Binder edits against a HigA family antidote protein

The target is a bacterial addiction module antidote protein of the HigA family.

Target sequence: MSKSRTTTKGRTTSSPRVGKGALHSRRLPEKRPPTHPGEMLLEELLKPMGISQRLLAERMEVSSSRVAEVVRKRRGVTPKIALRLARVVGMPADFWLGLQQNWDLWQAMHRD

Starting binder sequence: MLAELKQQLRESHLVLVGKGLSARSQIRVFAEMVRQFRDRAPEAARARPGFQELARLIRRPERDPSGLAPFIAAVRSKNDQ

Folding the sequences together gives this model.
């Protein structure tokens, strides 16, 4: 029954490595910001599929302004939104949450 | 490890093709999946040869997608059948 306790590693990755020392041995900071989930959604999924933000919002059963805020990078992807994206767009919720987590970490690393 | 990632990419490719995504967009989505896989890998796994191959595959996917081309070509050839 040890496999379920390995999720503790997920909590550990949110630990002090968020600071600049997370990859001391690399000494290679990210030179460019990671892709925000809203950018991935708009540029790589909605535009190529020909799906409007309004139609996506309808399918997700959320307001159009909620989708617009995510696309414009003014709001992050929550677990609820990630699950709805997974159902409608087809990428797993972990994909969307991973994009959000990486964005949040990069923002924190580049803040005073 | 690498075999699991290749399977996940193949399954995702079938979904993305069914939704009409361009090759460029598929490459960007795949590169992000590979990056997340890399970020979750334990330190010991990072020393393995397959992990270094992953690093090569995703170096510049949006500017130089050649690193992912073998994965996409393999999936496309099966679909053409």
């Amino acid at each position: 029954m040890s496999k379920s306790r390995t999720t503790t590693k997920g909590r550990t990755t949110s630990s002090p490595r968020v600071g600049k020392g997370a990859l001391h041995s690399r000494r290679l900071p990210e030179k460019r910001p990671p892709t925000h989930p809203g950018e991935m959604l708009l540029e790589e999924l909605l535009k190529p599929m020909g799906i409007s933000q309004r139609l996506l919002a309808e399918r997700m059963e959320v307001s159009s302004s909620r989708v617009a805020e995510v696309v414009r990078k003014r709001r992050g992807v929550t677990p609820k939104i990630a699950l709805r994206l997974a159902r409608v767009v087809g990428m797993p919720a972990d994909f969307w949450l991973g994009l959000q987590q990486n964005w949040d970490l990069w923002q924190a690393m580049h803040r005073d | 490890m690498l075999a699991e990632l290749k399977q996940q990419l193949r399954e995702s490719h079938l979904v993305l093709v069914g939704k009409g995504l361009s090759a460029r967009s598929q490459i960007r989505v795949f590169a992000e999946m590979v990056r997340q896989f890399r970020d979750r890998a334990p330190e010991a796994a990072r020393a393995r040869p397959g992990f270094q191959e992953l690093a090569r595959l995703i170096r510049r996917p949006e500017r130089d997608p050649s690193g992912l081309a073998p994965f996409i070509a393999a999936v496309r050839s099966k679909n053409d059948q």

All structures and binding effects here are predicted rather than measured, and may be mistaken.

With the starting binder as the template, what does changing its Ser25 to Thr do?

Result: Predicted binding is much stronger. In binder helix 2, either residue hydrogen-bonds to target Glu44 and rests against it. Threonine's extra methyl group may steady that arrangement. Elsewhere, binder Ser12 gains contact with target Met91, while contacts with target Leu45 and Met40 are lost, so the contacts do not fully explain the gain. This mutant becomes the template.

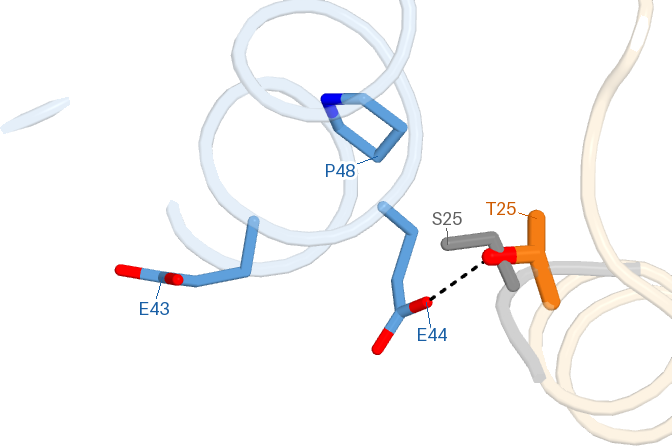
Ser25 to Thr, with the old side chain gray, the new one orange, and target Glu43, Glu44 and Pro48 blue. In every panel, a dashed line is a polar contact in that particular model; the text follows the consensus of the predictions, so the two can differ.

How does the template respond to Val29 to Phe?

Result: The edit is predicted to impair binding greatly. Valine in helix 2 lies against target Met91 and Phe95, whereas the mutant cannot be placed reliably on the target. The larger ring may be hard to accommodate in this template.

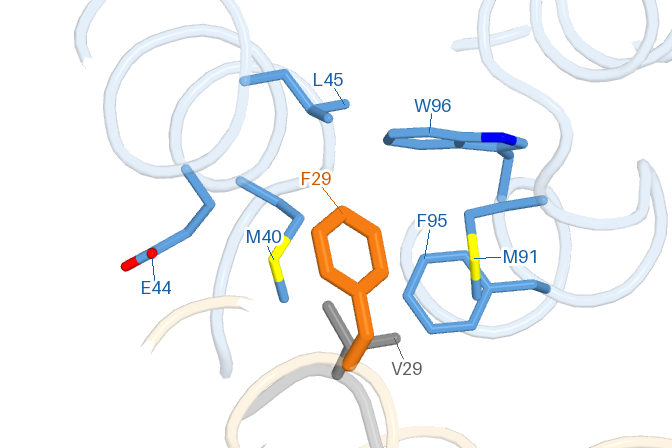
Val29 to Phe, with target Met40, Met91 and Phe95.

What follows from pairing Glu32 to Ile with Arg35 to Tyr?

Result: Predicted binding is far weaker. In helix 2, Glu32 touches target Phe95 and Leu99, and Arg35 forms a salt bridge with target Glu30. The mutant has no dependable bound model. Losing the charge pair or branching the side chain at binder position 32 could be responsible.

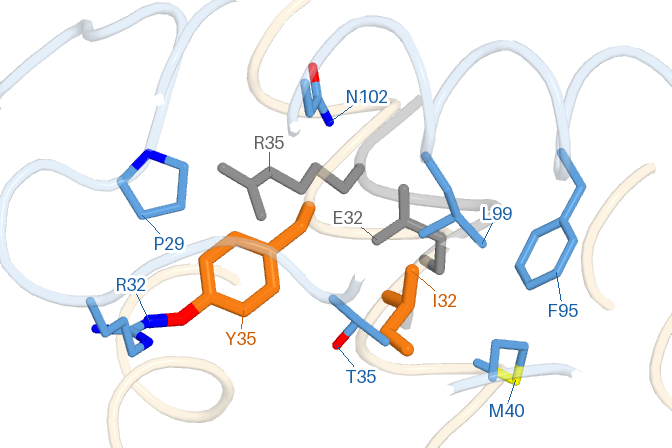
Glu32 to Ile and Arg35 to Tyr, with target Phe95, Leu99 and Asn102.

How does a mutant with Leu21 to Phe and Arg24 to Lys fare?

Result: The pair is predicted to be very harmful. Binder loop residue Leu21 meets target Pro48 and Met49, while Arg24 in helix 2 makes a salt bridge with target Glu44. The mutant's placement is uncertain. Hydrophobicity and charge are preserved, suggesting that shape or reach matters at one or both positions.

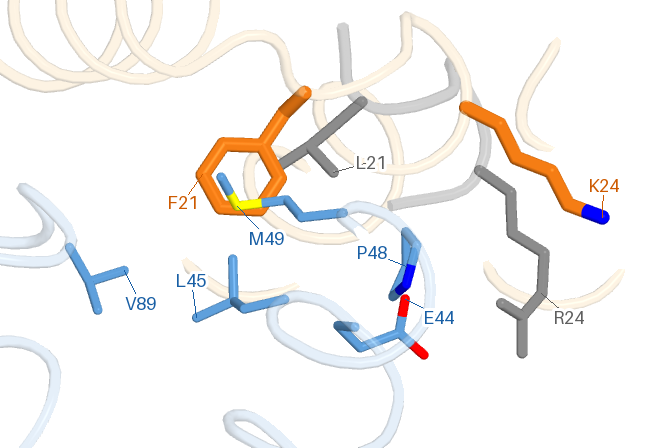
Leu21 to Phe and Arg24 to Lys, with target Glu44, Pro48 and Met49.

What is the effect of Gln36 to Val?

Result: Predicted binding is much weaker. This helix 2 glutamine hydrogen-bonds to the backbone of target Phe95 and lies against that residue and Gly98. Valine's short, nonpolar side chain cannot make that bond, which may explain why no convincing complex emerges.

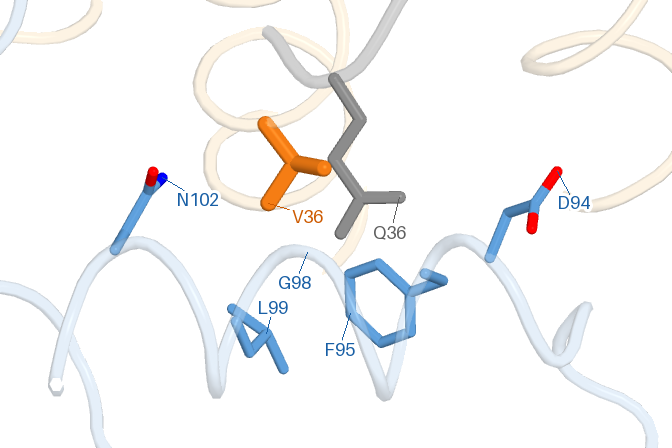
Gln36 to Val, with target Phe95 and Gly98.

What happens with Leu16 to Ile?

Result: This edit is predicted to impair binding severely. Leucine in helix 1 contacts target Met91, and the mutant finds no reliable position. Isoleucine is the same size but branches closer to the backbone, so it may fit the contact or the helix less well.

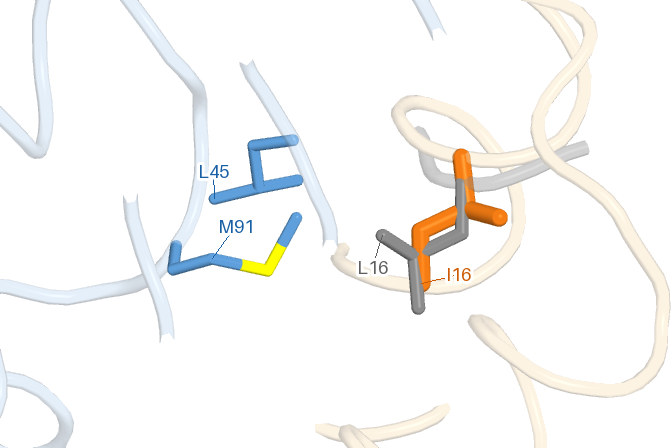
Leu16 to Ile, with target Leu45 and Met91.

How do Glu32 to Asp and Arg35 to Lys act together?

Result: They are predicted to be very harmful. The bound arrangement becomes uncertain although both charges remain. Shorter side chains may fail to reach target Phe95 and Leu99 from binder position 32, or target Glu30 from position 35.

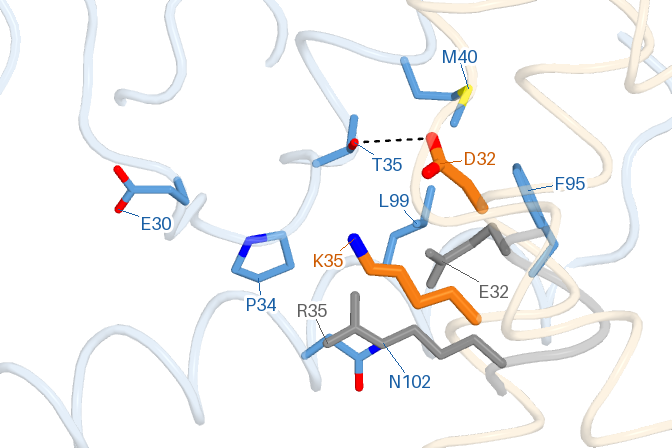
Glu32 to Asp and Arg35 to Lys, with target Glu30, Phe95 and Leu99.

What about His13 to Tyr with Arg56 to Ala?

Result: Predicted binding is far weaker. These positions, in binder helices 1 and 4, make no lasting target contact before or after. The contacts do not explain the loss, though an effect on the binder's fold is possible.

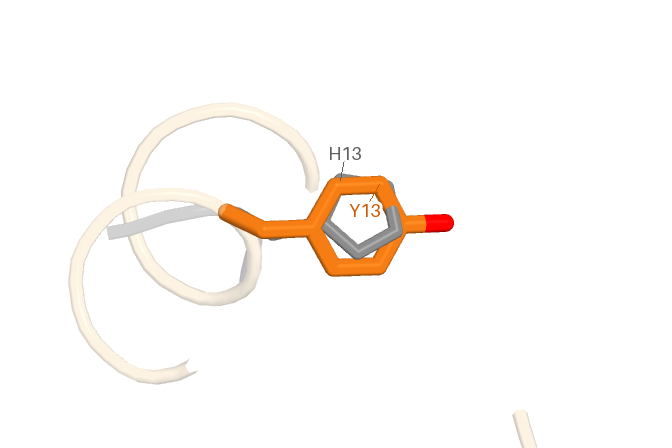
His13 to Tyr, with no target residue near enough to show.

What does Glu32 to Leu do on its own?

Result: It is predicted to impair binding greatly. Glutamate rests against target Phe95 and Leu99, but leucine only grazes Phe95, and the binder shifts. Hydrophobic neighbours need not favor a hydrophobic replacement: glutamate may offer its methylene groups for packing while keeping its charged tip exposed.

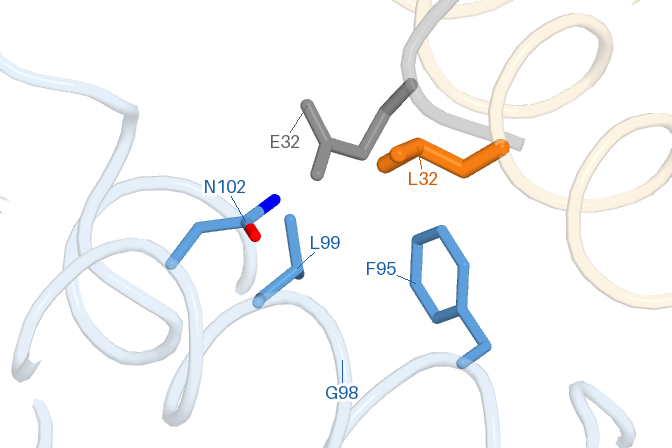
Glu32 to Leu, with target Phe95 and Leu99.

How does the Gln8 to Val mutant compare with the template?

Result: Its predicted binding is much weaker. Gln8 in helix 1 has no persistent target contact, yet the mutant cannot be positioned with confidence. Contacts offer no explanation, although valine's low helix propensity might contribute in this template.

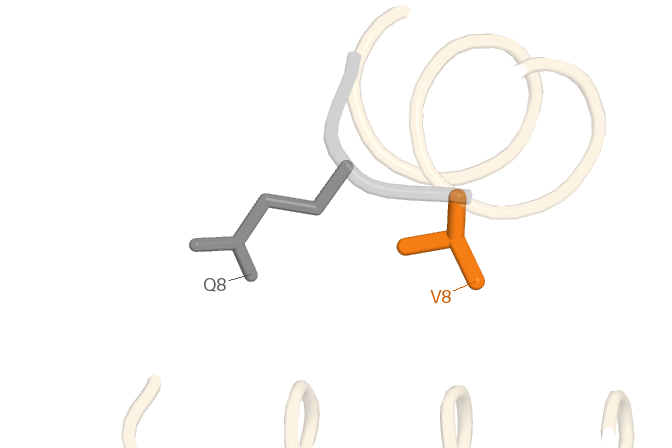
Gln8 to Val, with no target residue close enough to draw.

What happens when Leu14 to Ala accompanies Val29 to Phe?

Result: The pair is predicted to improve binding. Binder Phe29 keeps valine's contacts with target Met91 and Phe95 and also reaches Met40, Glu44 and Leu45, covering a largely hydrophobic patch. Position 14 in helix 1 has no steady target contact in either form. Since Phe29 alone was predicted to be harmful in the same template, Ala14 makes the difference, perhaps by letting the binder's helices adjust around the ring. Both edits enter the template.

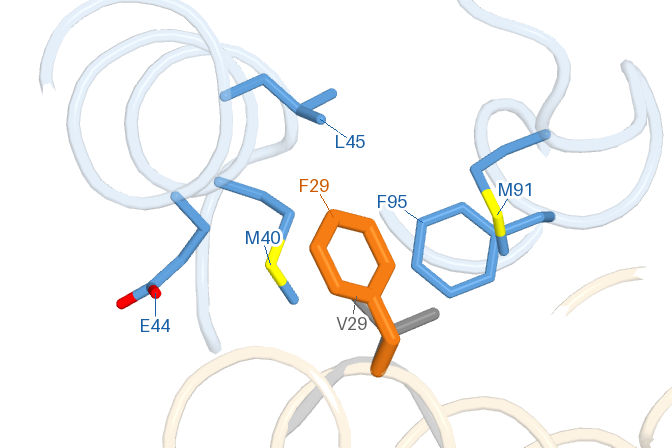
Val29 to Phe, with target Met40, Glu44, Leu45, Met91 and Phe95.

How does this template take Arg35 to Val and Gln36 to Asn?

Result: Predicted binding is much weaker. Valine only brushes target Asn102, which arginine lay against. Asparagine, a carbon shorter than glutamine, still touches target Gly98 but loses both the packing and the backbone hydrogen bond at Phe95. A new hydrogen bond from binder Glu32 to target Thr35 and a salt bridge from binder Arg40 to target Asp94 apparently cannot compensate.

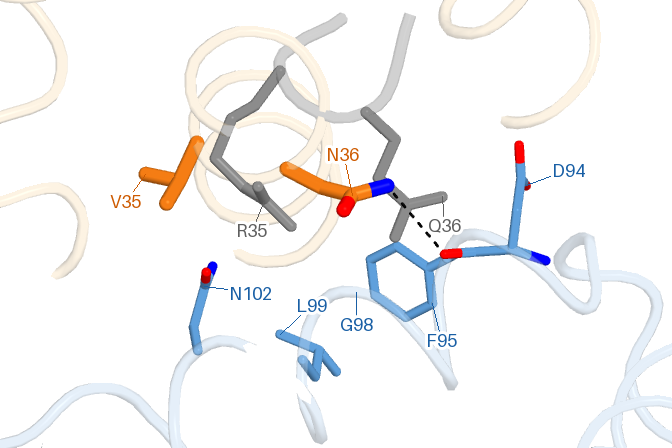
Arg35 to Val and Gln36 to Asn, with target Phe95, Gly98 and Asn102.

What comes of combining Gln8 to Val with Pro61 to Ala?

Result: Together they are predicted to be helpful. Binder Val8 lightly touches target Pro92, which binder Met33 now also contacts, while binder Arg35 leaves target Asn102. Position 61 has no steady target contact, but alanine may suit helix 4 better than proline. Val8 was tried alone only in an earlier template, so neither edit can take sole credit. Both are carried forward.

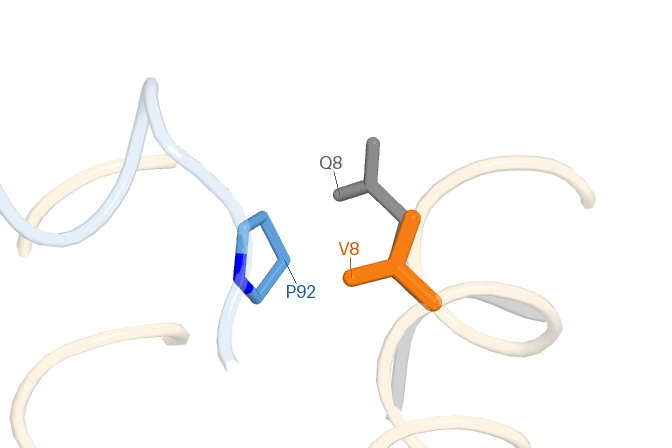
Gln8 to Val, with target Pro92.

What do Leu21 to Ile and Phe29 to Tyr do?

Result: They are predicted to impair binding greatly. Binder residue 21 trades target Pro48 for Met49, and Tyr29 keeps most of the ring's contacts but loses target Leu45. Binder Lys19 moves its hydrogen bond from the backbone of target Val89 to that of Val88, and binder Met33 loses target Pro92. Tyrosine's hydroxyl may suit the hydrophobic patch poorly, though the loop edit could also be responsible.

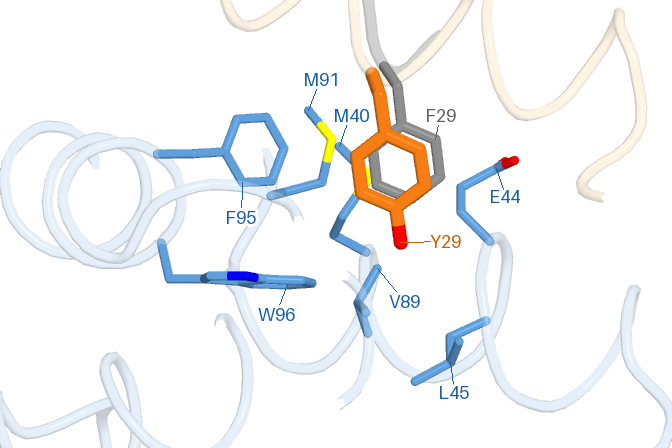
Phe29 to Tyr, with target Met40, Leu45, Met91 and Phe95.

How does a mutant with Val15 to Thr and Arg28 to Tyr perform?

Result: Predicted binding is far weaker. Position 15 in helix 1 touches target Gly90 either way. In helix 2, Tyr28 retains arginine's hydrogen bond to target Thr35 and its packing against Met40 and Glu44, but loses the salt bridges to Glu39 and Glu44. Binder Thr25 also stops packing against target Glu44. Removing a positive charge beside these acidic residues is the likely cause, though it is not isolated.

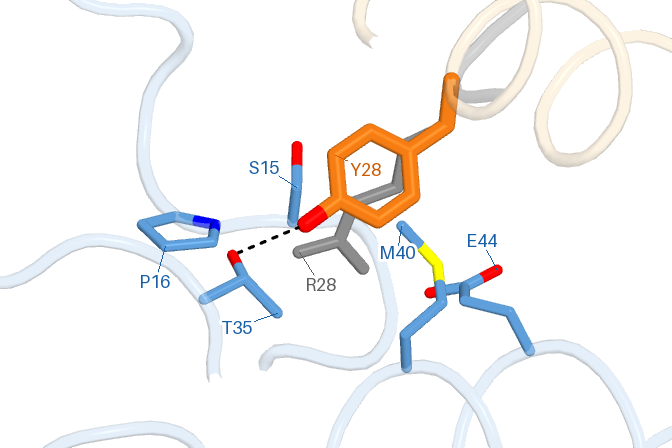
Arg28 to Tyr, with the old binder overlaid on the new pose and target Thr35, Met40 and Glu44 shown.

What is the outcome of Phe29 to Val with Glu32 to Gln?

Result: The combination is predicted to be very harmful. Binder Gln32 keeps the contacts with target Phe95 and Leu99, but Val29 reaches only target Phe95. Binder Lys19 loses its hydrogen bond to target Val89, and binder Arg28 loses target Met40, although binder Val15 gains target Met91. The missing ring probably matters most, but the lost charge may contribute.

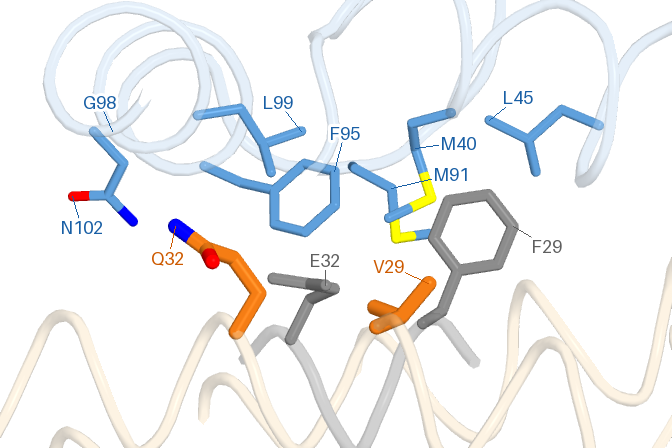
Phe29 to Val and Glu32 to Gln, with target Met40, Leu45, Phe95 and Leu99.

How does Met33 to Gly affect the template?

Result: Predicted binding is much weaker. Methionine in helix 2 spans target Met91, Pro92 and Phe95, and the mutant yields no trustworthy complex. Glycine removes that hydrophobic side chain and may also loosen the helix.

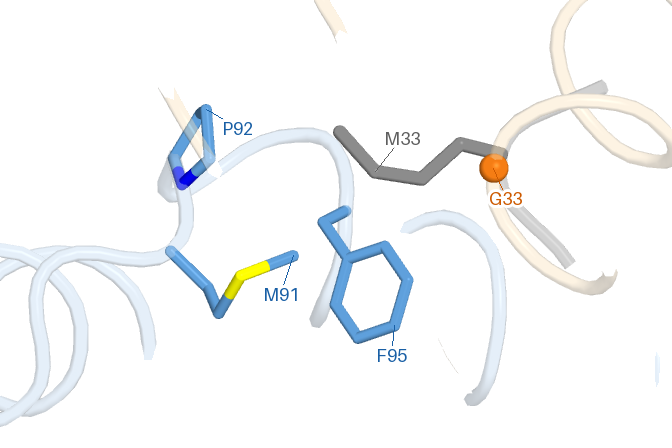
Met33 to Gly, with target Met91, Pro92 and Phe95.

The best design of the series carries Gln8 to Val, Leu14 to Ala, Ser25 to Thr, Val29 to Phe and Pro61 to Ala. Its predicted binding is much stronger than the starting binder's, and its interface is modelled with confidence.

Final binder sequence: MLAELKQVLRESHAVLVGKGLSARTQIRFFAEMVRQFRDRAPEAARARPGFQELARLIRRAERDPSGLAPFIAAVRSKNDQ

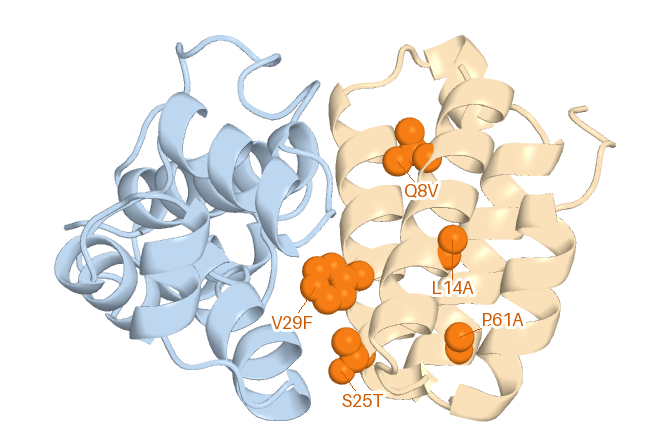
The final complex, with the target pale blue, the binder pale orange, and side chains that differ from the start as orange spheres.

The predictions favor a binder whose helix 2 carries the interface, with a hydrophobic centre and polar residues on either side. Binder Phe29, accompanied by Ala14, joins Met33 in covering the patch around target Met91 and Phe95. On one side, binder Thr25 hydrogen-bonds to target Glu44, and binder Arg28 supplies positive charge to target Glu39 and Glu44. On the other, binder Glu32 lies against target Phe95 and Leu99, and binder Gln36 has the length to hydrogen-bond to the target backbone. Binder Leu16, Lys19 and Leu21 extend the contact to target Met91, Val89 and Pro48, respectively.

The predictions argue against isoleucine at binder position 16, leucine at 32, glycine at 33 and shorter side chains at 36. Paired edits also caution, less firmly, against removing the charge at 28 or adding a hydroxyl at 29. They favor judging each edit in context, since a side chain predicted to be harmful alone can belong to a helpful pair.